The binder covered a long, mostly helical face of Peptidase S8 from Shenzhenvirus, where a strip of leucine, isoleucine, valine and methionine side chains ran between charged borders.

Target sequence: MDEITFKLIRDKAEVDLLIALRSSIDEVYMSAKNERKNQMEEAGYDTKEPDINRSCHTYALADTMEWLVRAVDSYIEVGIATMESATETKH

The starting design was a 68-residue minibinder that laid two helices along this strip: MSAKERREEMLRIWKENREELIAEMLDLVFNSDLDPEEILEKMIELLRKHYRVVFDKFQEVIEEDEEE

All structures and effects on binding were computed by a predictive model, and none was measured. Each design was compared with its parent, the best design up to that point, and substitutions were carried forward only when the design improved on it.

Changing Asp56 to Asn, in the binder's second helix, was predicted to be neutral. The aspartate had formed a salt bridge with target Arg10, and the amide hydrogen-bonded to the same arginine, suggesting that an uncharged polar partner sufficed.

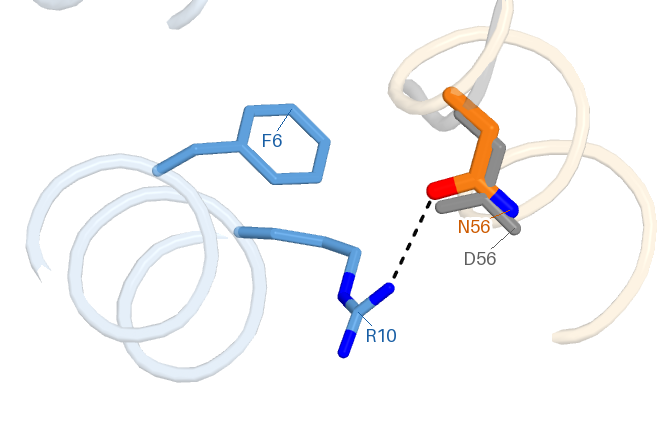
Asp56 to Asn beside target Phe6 and Arg10, with the old side chain gray, the new one orange and target residues blue. Dashes in these pictures mark polar contacts in a single prediction; only those that persist from model to model count as bonds in the text.

With Arg7 to Phe in the first helix and Phe58 to Trp in the second, the modelled interaction got weaker. Position 7 left target Glu84 for Phe6, Gly79, Ile80 and Met83, while position 58 gave up target Ile76, Ile80 and Met83 for Phe6. The new rings may have competed for one hydrophobic patch, though neither was tested alone.

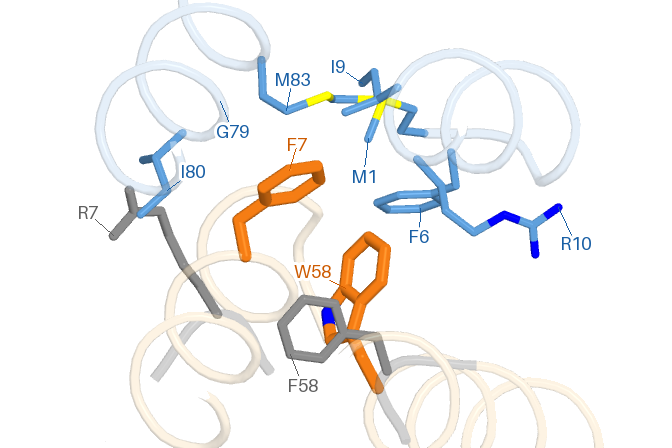
Arg7 to Phe and Phe58 to Trp near target Phe6, Ile80 and Met83, with the old binder superimposed on the new pose.

Pairing Leu11 to Val in the first helix with Leu47 to Met in the second left predicted affinity about the same. The shorter valine only grazed target Ile80, and the methionine kept target Leu68 and Val72 but lost Leu21. Binder Trp14 and Ile44 picked up Ile80 and Leu21, respectively, which may have compensated.

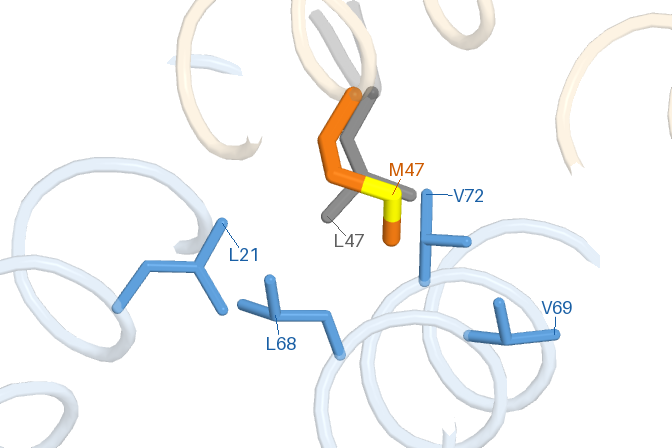
Leu47 to Met among target Leu21, Leu68 and Val72.

Phe55 to Met, in the second helix, made no appreciable difference to the modelled interaction. The ring had touched target Phe6, Arg10, Ile76, Gly79 and Met83, of which methionine retained Arg10 and Met83. New packing by binder Val54 against target Ile76 perhaps offset the loss.

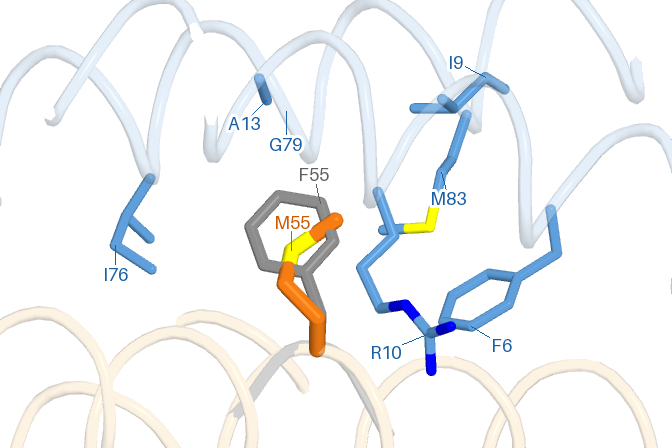
Phe55 to Met beside target Phe6, Arg10, Ile76 and Met83.

Predicted affinity held steady when Arg7 was changed to Lys. The arginine had rested against target Glu84, whereas lysine only brushed Ile80 and Glu84. Close packing here seemed dispensable, at least with the positive charge preserved.

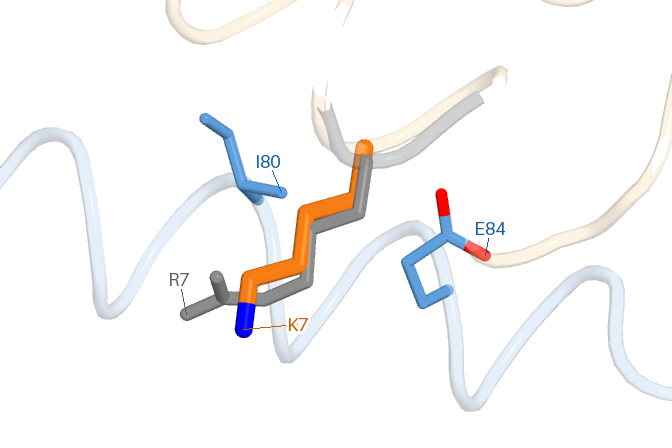
Arg7 to Lys near target Ile80 and Glu84.

Val29 to Ala in the first helix, together with Phe58 to Tyr, was predicted to be deleterious. Alanine scarcely reached target Thr58, Leu61 and Ala62, which valine had covered, and tyrosine kept target Met83 but lost Ile76 and Ile80. Either the smaller side chain or the hydroxyl brought to a nonpolar patch could have been responsible.

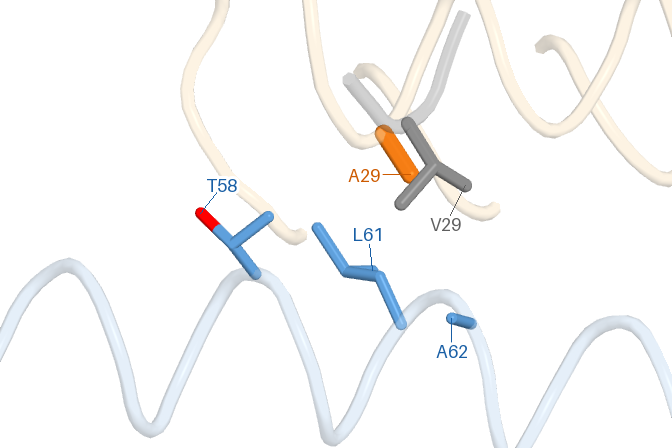
Val29 to Ala opposite target Thr58, Leu61 and Ala62.

Combining Met43 to Ile with Phe58 to Met, both in the second helix, decreased predicted affinity sharply. Met43 had lain against target Met65 and Leu68, but the shorter, branched isoleucine made only glancing contact with Leu68. Methionine at 58 held target Ile80 and Met83 without Ile76. Thinning the hydrophobic interface in separate places may explain the large effect, but the share of each substitution was unresolved.

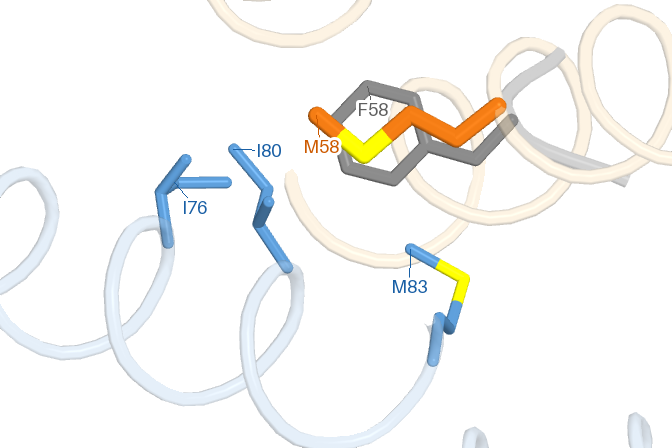
Phe58 to Met beside target Ile76, Ile80 and Met83.

With Leu47 to Ile, the modelled interaction got stronger, and this design became the parent. Both isomers sat against target Leu21, Leu68 and Val72, so the contacts did not explain the gain. Branching nearer the backbone may have fitted this hydrophobic site more closely.

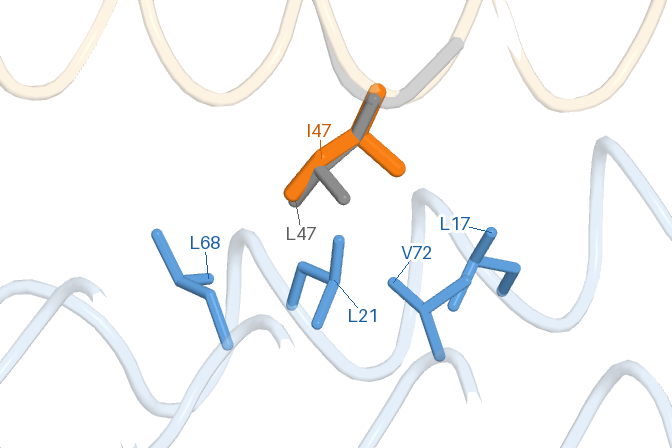
Leu47 to Ile among target Leu17, Leu21, Leu68 and Val72.

Trp14 to Lys, in the first helix, was predicted to be neutral. Tryptophan had covered target Val72 and Ile76 and hydrogen-bonded to Asp73. Lysine ran along target Asp73, Ile76 and Glu77, forming a salt bridge with the glutamate. At this acidic border, charge pairing apparently could replace some aromatic packing.

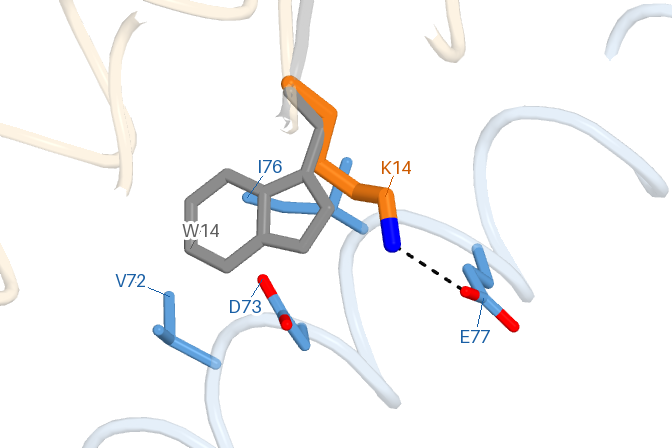
Trp14 to Lys near target Val72, Asp73, Ile76 and Glu77.

Changing Ile22 to Met, also in the first helix, left the modelled interaction essentially unchanged. Each side chain met target Val69, consistent with a site that accepted either a branched or a linear hydrophobic group.

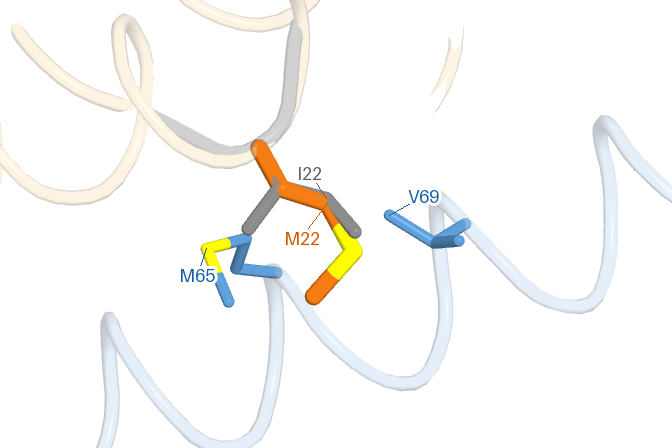
Ile22 to Met beside target Met65 and Val69.

Val29 to Ile had no clear effect on predicted affinity. The larger residue kept target Thr58 and Leu61 and exchanged Ala62 for Met65, while neighbouring binder Phe30 also lost Ala62. The extra carbon seemed to redistribute the packing without improving it.

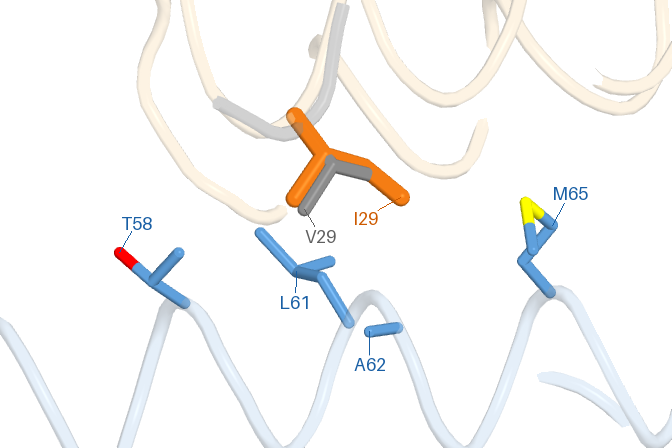
Val29 to Ile opposite target Thr58, Leu61, Ala62 and Met65.

Leu11 to Arg, together with Gln59 to Tyr in the second helix, was predicted to be beneficial, and both joined Ile47 in the new parent. Position 11 traded hydrophobic contact with target Ile80 for a salt bridge to Glu77. Tyrosine kept the glutamine's contact with target Phe6 and extended to Met1 and Glu3, packing against them and hydrogen-bonding to their backbone. The charge pair, the added hold on the target's N-terminus, or both could have supplied the gain.

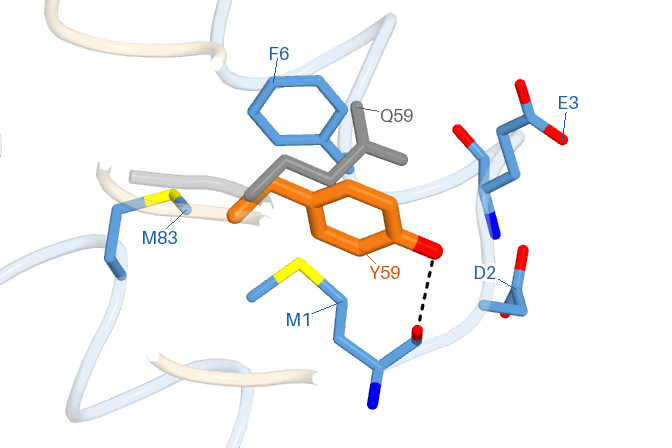
Gln59 to Tyr beside target Met1, Glu3 and Phe6.

When Trp14 to Ile was combined with Phe55 to Tyr, the modelled interaction got much weaker. Isoleucine touched target Ile76 and Ile80 but lost Val72 and the hydrogen bond to Asp73. Tyrosine kept target Phe6, Arg10 and Met83 while losing Ala13 and Gly79. Unlike the earlier lysine, isoleucine offered the acidic border no polar partner, and the tyrosine hydroxyl may have fitted poorly in a tight site. Either could have contributed.

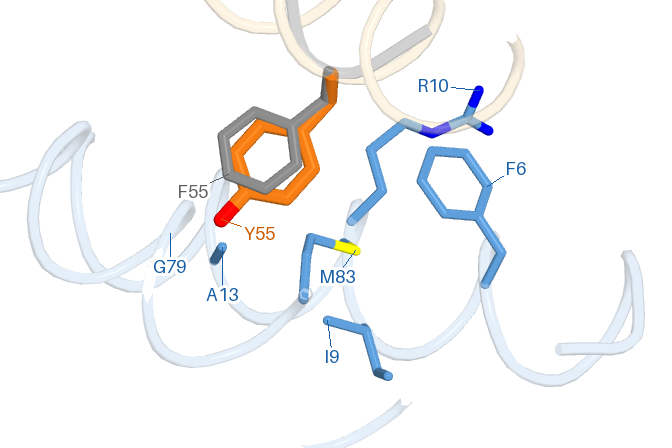
Phe55 to Tyr among target Phe6, Arg10, Ala13, Gly79 and Met83.

Phe55 to Leu was predicted to be neutral. Of the ring's partners, leucine retained only target Arg10, but binder Val54 reached target Ile76 and binder Phe58 regained target Met83. As with methionine here, neighbours appeared to make up for a smaller side chain.

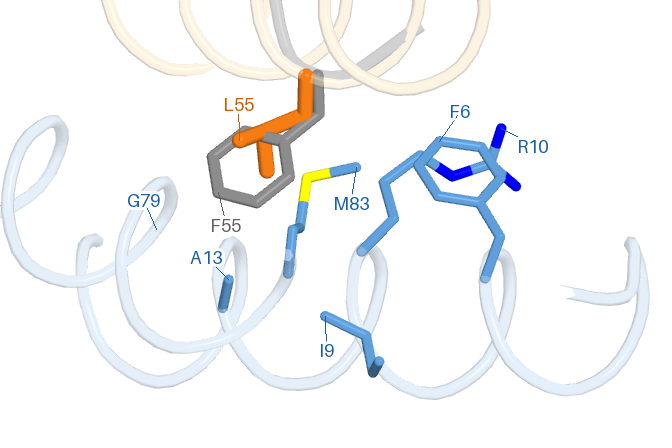
Phe55 to Leu among target Phe6, Arg10, Ala13 and Met83.

Val29 to Ile, repeated on the newer parent, again left predicted affinity about level. The same exchange of target Ala62 for Met65 occurred, suggesting that this end of the interface was insensitive to the changes at binder positions 11 and 59.

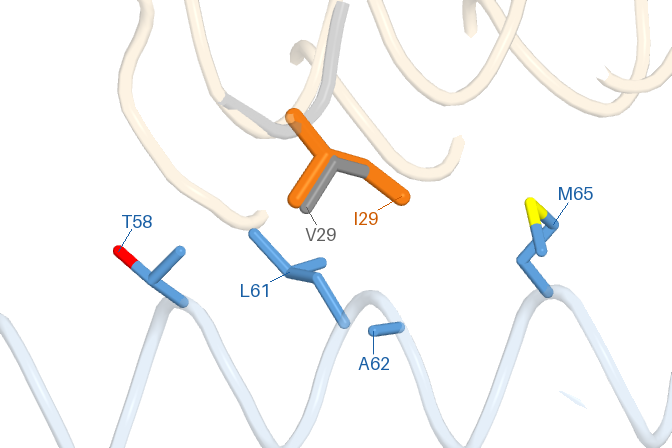
Val29 to Ile near target Thr58, Leu61, Ala62 and Met65.

With Ile62 to Phe, late in the second helix, the modelled interaction stayed about as strong. The ring spread beyond target Met83 to Met1, Glu84 and Thr87, but binder Tyr59 lost its hydrogen bond to the backbone of target Met1, possibly cancelling any benefit.

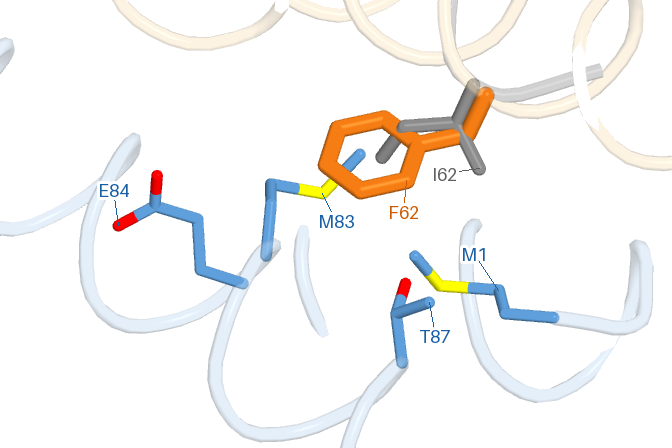
Ile62 to Phe beside target Met1, Met83, Glu84 and Thr87.

Changing Ile47 to Val did not appreciably move predicted affinity. Valine kept target Leu21 and Val72 but no longer reached Leu68. It shares isoleucine's branching at the beta carbon, so shape may have mattered more here than reach.

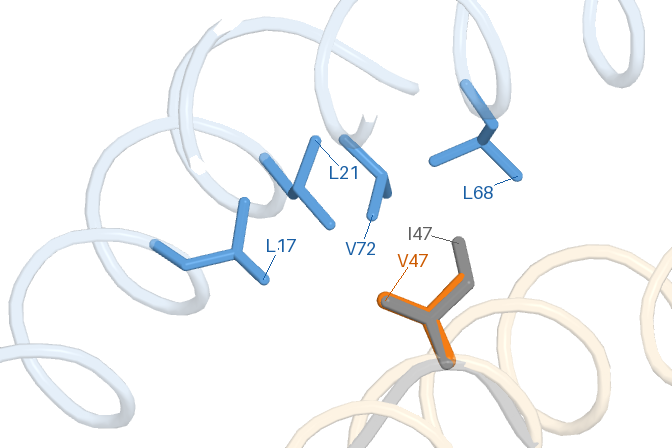
Ile47 to Val among target Leu21, Leu68 and Val72.

Leu40 to Glu, early in the second helix, was predicted to be neutral. Glutamate stayed against target Ile25 and Tyr29, lost Leu61 and Thr64, and approached the similarly charged Asp26. Such changes would usually be unfavourable, and the contacts did not explain why they were tolerated.

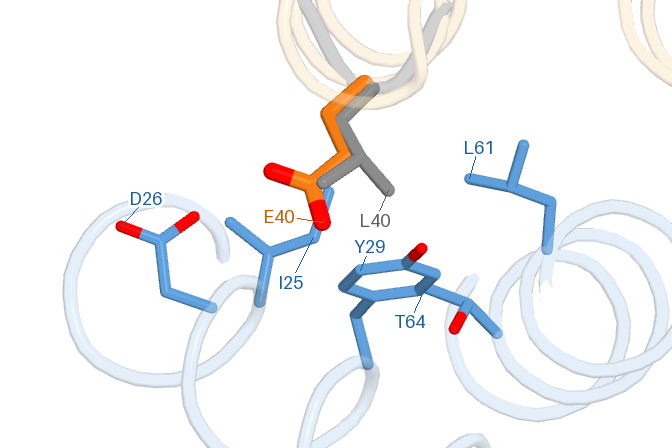
Leu40 to Glu near target Ile25, Asp26, Tyr29, Leu61 and Thr64.

The best design overall carried Leu11 to Arg, Leu47 to Ile and Gln59 to Tyr. Its modelled interaction was much stronger than that of the starting design, and its interface was predicted with confidence.

Final sequence: MSAKERREEMRRIWKENREELIAEMLDLVFNSDLDPEEILEKMIELIRKHYRVVFDKFYEVIEEDEEE

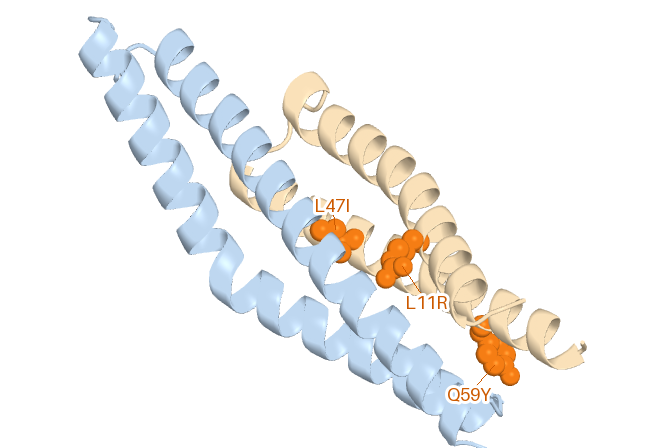
The whole final complex, with the target pale blue, the binder pale orange and the side chains that differ from the start as orange spheres.

For this target, the predictions favoured continuous hydrophobic cover of the central strip. At binder position 47, facing target Leu21 and Val72, that meant a beta-branched residue, with isoleucine preferred to leucine and valine comparable to isoleucine. They also favoured keeping binder Met43 against target Met65 and Leu68, binder Phe58 against target Ile76 and Ile80, and valine or isoleucine at binder position 29. Position 55 accepted phenylalanine, methionine or leucine.

At the borders, the predictions favoured binder side chains with polar groups: tryptophan or lysine at 14 near target Asp73 and Glu77, aspartate or asparagine at 56 for target Arg10, and the combination of Arg11 for target Glu77 with Tyr59 for the target's N-terminus. The changes to avoid, all seen only in pairs, were replacing Phe58 alongside Phe7, Ala29 or Ile43, and combining Ile14 with Tyr55.